Interviewer: The target is a PEP-CTERM protein-sorting domain-containing protein from Phycisphaerae.

Target sequence: MKTIALAAVAGLATVASAGADFSLTLVPSAMTVDVSGGAATITIDVIGDSSFGTHMLGGAFTLGSSNALVTDMAWSPASWSSFNTDDGYAGNGNYNQVIFGQLVIPGVPPFDVPAAGSDLGSSIGSFTVTFDGGSGIVDFGLTAGSPFTLEAIDVNTGGTFQSADGSLSLNGASVNVIPAPSAMALLGLGGLVAGRRRR

Starting minibinder sequence: SEELRKALKALFKAVEKAAREFRKARAEGKLTKRSVVLSIMFFQDSVRAFLAAGVDGDPELKEMKDEALVYFIEAIEAFKEFQ

The two are predicted to dock like this:
């Protein structure tokens, strides 16, 4: 199956709003993760926004870190996203492409009302991310999806705009993984040899 | 405008092509969840483009919109088979 149909609409369906600014932003539930007691898990929320429109329609993206401290990842789309694909975890803190979206056609029931929670500035979904095996900083970055990353709709006019026709900011996040069990053991037990307590 | 009318006709040619490819893939058992989702997005965008242009006063363009809506519904029905 070709994807040419989606690319063809991008140039025709766009209602011009020169300078429309789109963003996807990673928001971790914690900026520091302690693995001294073993594997630990956080969530990383993906927030979609645009200077154009009122609600999100859909899009695609890929997440990467290329870091072995990430031992597992799973994607959970937000409940408003009724049409999803998920190409799955790729290992080493990398996640293959996800597609998200909803059906909104103003003036055409039953598609005339956007789902609750799909306003611009809301969550597209979240990754559950597991860390283990060491310490260090893990940098998560987003990559634009194919055929487009984010489309917004203005439900009052029916106009749409795709991020590919405007500016797109992909705002990553860093998570500091602390400390490995051996590092804590060294601070506690090794310090006994070096003079009781160091502080 | 005449430029808008030309653009909508070009869009409809793309809609017809997408619909033929969709139906062929469905008949051959080659639809994937991804291809159905992308078809839904395309047909949805196409119906909205016709509605935004205000085609009700032009019988030819209104028929194109109505046909695009049929393809949209067909793709939604196909998606239910993957759930």
């Amino acid at each position: 199956m070709k994807t040419i149909a989606l690319a063809a609409v991008a140039g025709l369906a766009t209602v011009a709003s020169a300078g429309a600014d789109f963003s996807l932003t990673l928001v971790p539930s914690a900026m520091t993760v302690d693995v001294s007691g073993g594997a630990a898990t956080i969530t990383i929320d993906v927030i979609g926004d645009s200077s154009f429109g009122t609600h999100m329609l859909g899009g695609a993206f890929t997440l990467g870190s290329s870091n072995a401290l990430v031992t597992d990842m799973a994607w959970s789309p937000a409940s408003w996203s009724s049409f999803n694909t998920d190409d799955g975890y790729a290992g080493n803190g990398n996640y293959n492409q996800v597609i998200f979206g909803q059906l909104v056609i103003p003036g055409v029931p039953p598609f005339d009302v956007p789902a609750a929670g799909s306003d611009l500035g809301s969550s597209i979904g979240s990754f559950t991310v597991t860390f283990d095996g060491g310490s260090g900083i893990v940098d998560f970055g987003l990559t634009a999806g194919s055929p487009f990353t984010l489309e917004a709709i203005d439900v009052n006019t029916g106009g749409t705009f795709q991020s590919a026709d405007g500016s797109l900011s992909l705002n990553g996040a860093s998570v500091n993984v602390i400390p490995a069990p051996s590092a804590m053991a060294l601070l506690g037990l090794g310090g006994l040899v070096a003079g009781r307590r160091r502080r | 405008s005449e430029e808008l009318r030309k653009a909508l006709k070009a869009l409809f040619k793309a809609v017809e092509k997408a619909a033929r490819e969709f139906r062929k893939a469905r008949a051959e058992g080659k639809l994937t969840k991804r291809s159905v989702v992308l078809s839904i997005m395309f047909f949805q965008d196409s119906v909205r483009a016709f509605l935004a242009a205000g085609v009700d006063g032009d019988p030819e363009l209104k028929e194109m919109k109505d046909e695009a809506l049929v393809y949209f519904i067909e793709a939604i029905e196909a998606f239910k088979e993957f759930q």

All structures and binding changes discussed here are computational predictions rather than experimental observations.

The first variant combines Lys17Ile, Glu21Pro and Met41Gln in the binder. What do those positions touch?

Designer: On helix 1, Lys17 sits near the target's like-charged Lys2, and Glu21 grazes its Met1. On helix 2, Met41 rests against target Phe148. The variant ranks far lower than the starting design, which remains the parent. No reliable binding arrangement emerges. Proline may disrupt the helix, and polar glutamine may suit an aromatic neighbor poorly, but their effects cannot be separated.

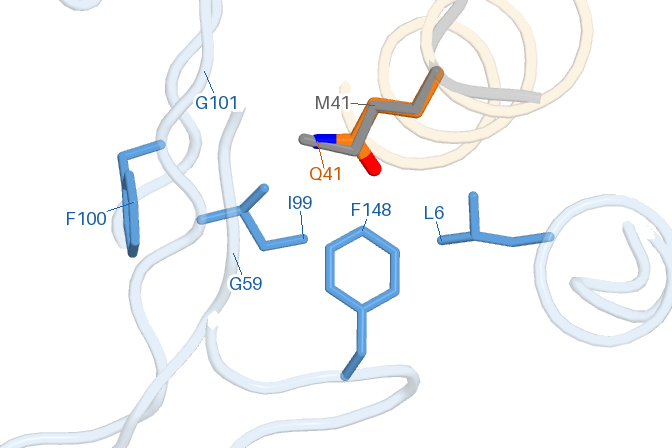
Met41Gln is overlaid on the parent's pose, with the old side chain gray, the new one orange, and target residues including Ile99, Phe100 and Phe148 blue. Throughout, dashed lines are the polar contacts of just the one model drawn; the text counts only contacts that most of the models share.

Interviewer: What about Ala14Glu, at a helix 1 position with no lasting target contact?

Designer: It is predicted to be neutral and is not kept. The glutamate brushes target Ala5, while binder Val37 loses its contact with target Phe83. The added charge probably has too little to engage with to matter.

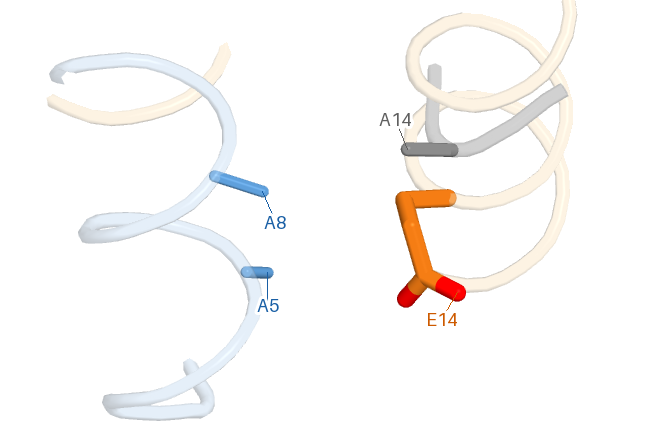
Ala14Glu is shown with target Ala5 and Ala8.

Interviewer: Next come Leu11Val, Ala25Leu and Phe72Arg together. Where do they sit?

Designer: On helix 1, Leu11 touches target Val9 and Leu12, while Ala25 has no regular partner. Phe72, on helix 3, lies against target Leu103, Ile105 and Phe111. The modelled interface deteriorates sharply, and the binder can no longer be placed with confidence. Putting charged arginine against that hydrophobic patch is a plausible cause, though the other mutations may contribute.

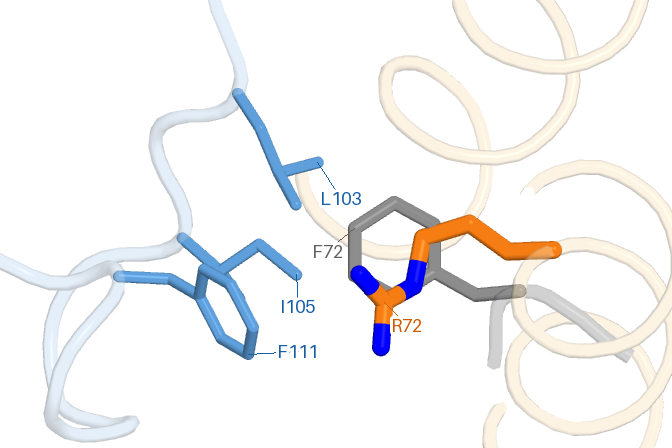
Phe72Arg is shown with target Leu103, Ile105 and Phe111.

Interviewer: How does the combination of Phe22Gln, Phe42His and Phe72Trp fare?

Designer: Phe22 on helix 1 makes no consistent contact, Phe42 on helix 2 touches target Ala5, Leu6 and Val9, and Phe72 covers the patch just described. This variant ranks higher and becomes the parent. Trp72 meets the same target residues, while Gln22 and His42 have no steady partners. Binder Asp45 gains a hydrogen bond to target Gln162. Binder Gln44 loses its contact with target Leu103 and its bond to the Val104 backbone, and binder Ile73 leaves target Phe111. These mixed changes single out no mutation as the cause.

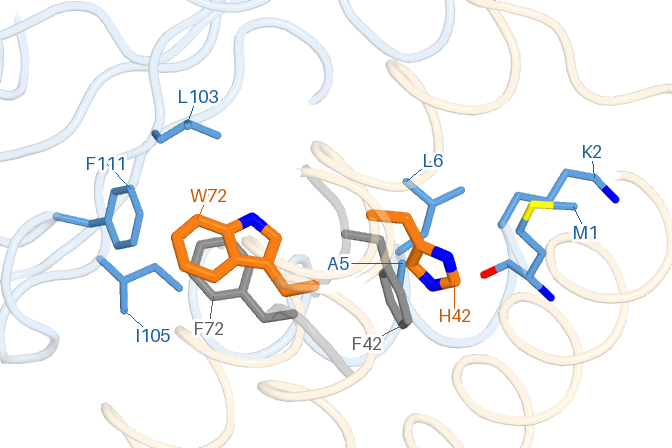
Phe72Trp and Phe42His appear with target residues including Ala5, Leu6, Leu103, Ile105 and Phe111.

Interviewer: On that parent, what happens with Ala10Asp, Val37Ile and His42Ile?

Designer: Of the original residues, only Val37 on helix 2 engages the target, at the strand residues Phe83, Thr85 and Ile99. The variant is predicted to bind much more weakly. Ile37 touches target Phe83 and Asn84 but gives up Thr85 and Ile99, and neither Asp10 nor Ile42 finds a lasting contact. The site may fit valine too closely to accept a larger side chain, although that mutation is not isolated.

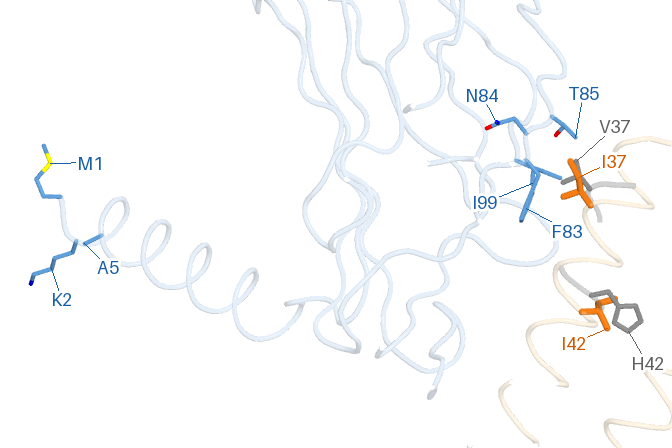
Val37Ile and His42Ile appear with target residues including Ala5, Phe83, Asn84, Thr85 and Ile99.

Interviewer: And Leu11Ile with Phe12Leu, both on helix 1?

Designer: Neither position holds a steady target contact in this parent. The pair is predicted to be deleterious. Binder Ile11 now reaches target Leu12, while the binder's own Leu12 stays unengaged. The contacts do not explain the decline.

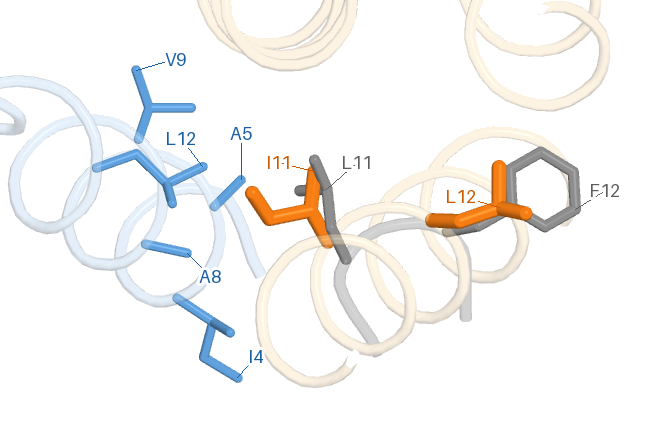
Leu11Ile and Phe12Leu are shown near target residues including Ala8, Val9 and Leu12.

Interviewer: Another variant carries Glu21Gln, Val37Ser and Val47Ile. What is being replaced?

Designer: Glu21 now has no regular partner, Val37 sits against target Phe83, Thr85 and Ile99, and Val47 on helix 2 touches target Ile105. The variant ranks far lower, with no dependable bound structure. Small, polar serine may leave that strand surface poorly covered. Both variants that replace Val37 fit a preference for valine, but both carry other mutations.

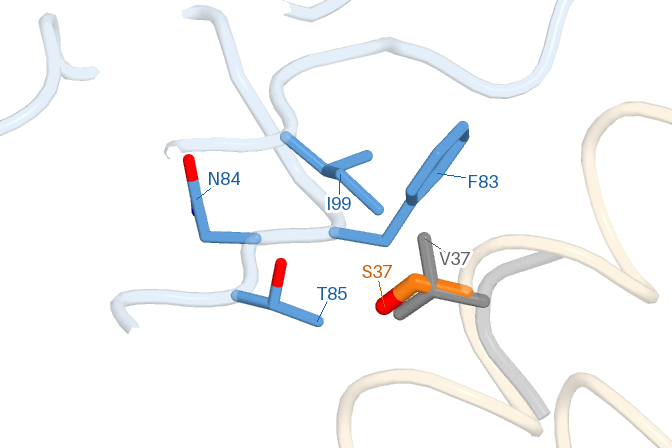
Val37Ser is shown with target Phe83, Asn84, Thr85 and Ile99.

Interviewer: Binder Ile76, on helix 3, leans on target Leu103. What does Ile76Tyr do alone?

Designer: The modelled interface deteriorates greatly. Tyrosine gives up that contact and only skims target Ser82. Binder Gln44 regains target Leu103, but binder Asp45 loses its bond to target Gln162. The long, hydroxyl-bearing ring probably cannot fit where compact isoleucine does.

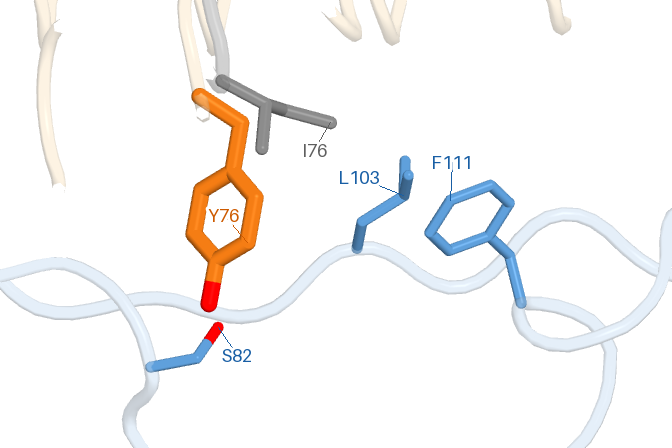
Ile76Tyr is shown with target Ser82, Leu103 and Phe111.

Interviewer: Asp45 on helix 2 bonds to target Gln162 and lies near the target's negative Glu151. How does Asp45Asn rank?

Designer: Far below the parent. Asparagine makes only glancing contacts with target Val9, Phe148 and Gln162. Removing a like charge might seem helpful, but the hydrogen bond goes too. The carboxylate may be the better acceptor here, enough to outweigh any repulsion.

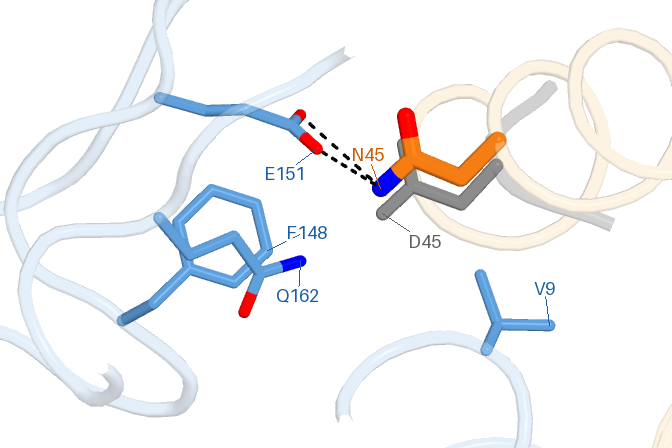
Asp45Asn is shown with target Val9, Phe148, Glu151 and Gln162.

Interviewer: What about Lys33Tyr, where the helix 2 lysine lightly touches target Asn84 and Thr85?

Designer: It is predicted to be strongly deleterious. Tyrosine settles against both residues and hydrogen-bonds to the Asn84 backbone, yet binder Leu69 loses its contact with target Val108. The local gain may come at the cost of shifting the binder elsewhere, though the contacts do not clearly account for so large a drop.

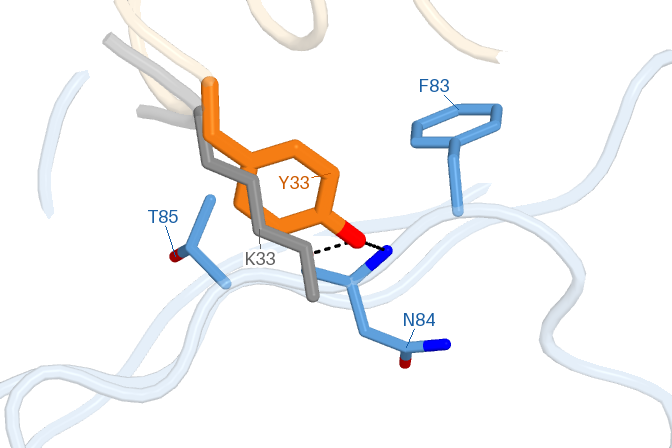
Lys33Tyr is shown with target Phe83, Asn84 and Thr85.

Interviewer: Ala49, also on helix 2, has no persistent target contact. What follows from Ala49Gly?

Designer: Predicted binding is about the same, so the parent stays. Glycine just reaches target Val9. It generally destabilizes helices, but no clear cost appears here, perhaps because the position is peripheral.

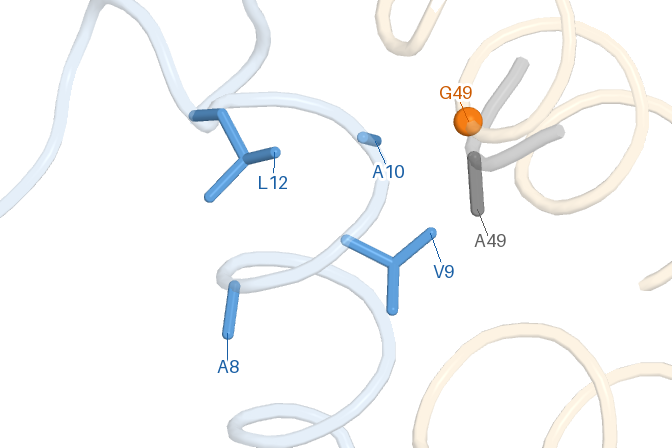
Ala49Gly is shown with target Ala8, Val9, Ala10 and Leu12.

Interviewer: And Phe12His alone, replacing that unengaged phenylalanine on helix 1?

Designer: It ranks about level with the parent and is not carried forward. Histidine finds no stable target contact either, which suggests that this position contributes little directly to the interface.

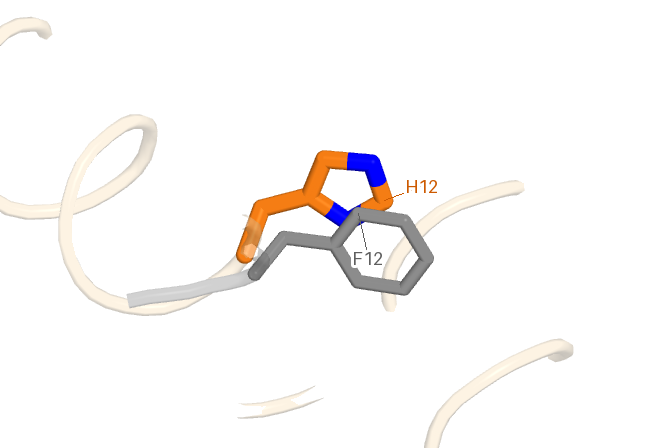
Phe12His is shown with no target residue near enough to draw.

Interviewer: Phe79 on helix 3 rests against target Phe83. What does Phe79Tyr change?

Designer: The variant is predicted to bind more tightly and becomes the parent. Tyrosine keeps the Phe83 contact and adds a hydrogen bond to the backbone of target Asn84. Elsewhere, binder Arg48 picks up target Pro106, and binder Asp45 loses its bond to target Gln162, so that bond alone cannot explain the preference for aspartate. The likely benefit is a hydroxyl that reaches a polar partner while the ring preserves its packing.

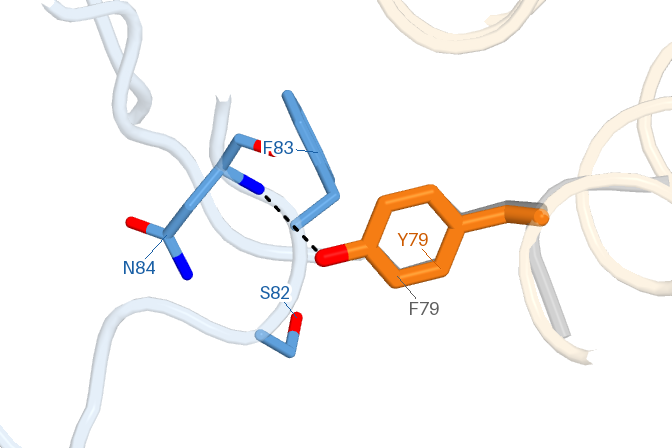
Phe79Tyr is shown with target Ser82, Phe83 and Asn84.

Interviewer: Trp72Phe restores the starting residue where tryptophan covers target Leu103, Ile105 and Phe111. How does it compare?

Designer: The reversal is predicted to be neutral, and Trp72 stays. Phenylalanine covers the same patch. Binder Gln44 recovers target Leu103 and its bond to the Val104 backbone, while binder Arg48 trades target Pro106 for Leu57. Either aromatic ring seems adequate, which cautions against crediting tryptophan for the earlier gain.

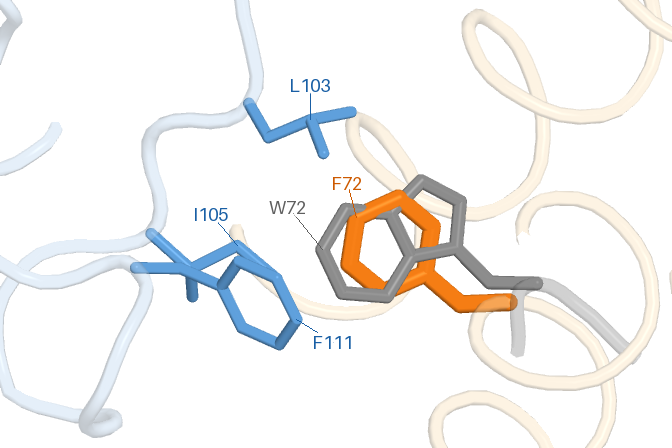
Trp72Phe is shown with target Leu103, Ile105 and Phe111.

Interviewer: What happens with Leu38Asn and Val47Tyr together on helix 2?

Designer: Leu38 lies against target Pro147, and Val47 against target Ile105. The variant ranks lower. Asn38 only brushes target Ile99 and Pro147, whereas Tyr47 keeps Ile105 and adds target Val108. Binder Asp45 regains its bond to target Gln162, and binder Arg48 loses target Pro106. Losing leucine's hydrophobic contact may outweigh the additions, but the bulky tyrosine could also be responsible.

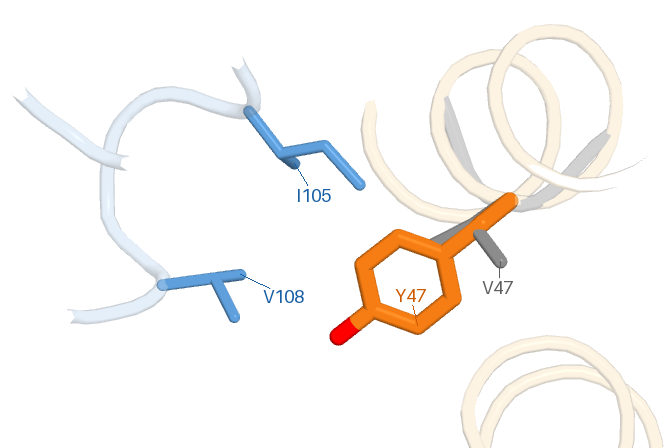
Val47Tyr appears with target Ile105 and Val108, with the parent overlaid on the variant's pose.

Interviewer: And His42Phe with Arg48Leu, on the same helix?

Designer: His42 has no regular target partner. Arg48 touches target Ile105, Pro106 and Thr160, hydrogen-bonds to the Val104 backbone and forms a salt bridge with Glu151. The modelled interface improves, and both mutations are kept. Phe42 remains unengaged, while Leu48 nestles against target Ile105, Ile153 and Thr160. Binder Gln44 leaves target Ile105 but bonds to the Val104 backbone, and binder Asp45 bonds to target Gln162 again. Leucine may suit this largely nonpolar surface better while its neighbors supply the hydrogen bonds, though Phe42 could contribute indirectly.

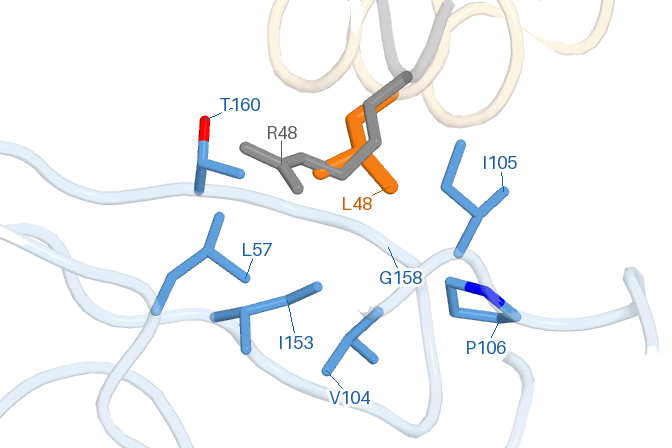
Arg48Leu appears with target residues including Val104, Ile105, Pro106, Ile153 and Thr160.

Interviewer: Which design ranks highest overall?

Designer: That last variant, which ranks far above the start and has a confidently predicted interface. It carries Phe22Gln, Arg48Leu, Phe72Trp and Phe79Tyr, with position 42 back to phenylalanine.

Final sequence: SEELRKALKALFKAVEKAAREQRKARAEGKLTKRSVVLSIMFFQDSVLAFLAAGVDGDPELKEMKDEALVYWIEAIEAYKEFQ

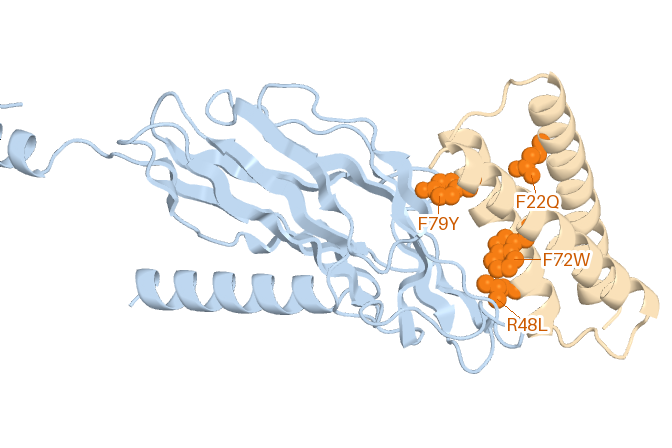
The whole final complex shows the target in pale blue and the binder in pale orange, with side chains that differ from the start as orange spheres.

Interviewer: So what does this target want from a binder?

Designer: The predictions favor a hydrophobic face on helices 2 and 3, supported by hydrogen bonds. Binder Val37, Leu38, Ile40 and Met41 cover the surface around target Phe83, Ile99, Pro147 and Phe148, and tyrosine at 79 adds both packing and a backbone bond. Around the target loop from Leu103 to Phe111, the favored binder residues are an aromatic at 72 and aliphatic side chains at 47, 48 and 76, flanked by Leu51 and Leu69. Binder Gln44 bonds to the backbone of target Gln102 and Val104, and aspartate is preferred to asparagine at 45.

The predictions disfavor tyrosine at 33 or 76. Less certainly, because those mutations come in combinations, they also argue against arginine at 72, polar residues at 37, 38 or 41, extra bulk at 37 or 47, and proline within helix 1.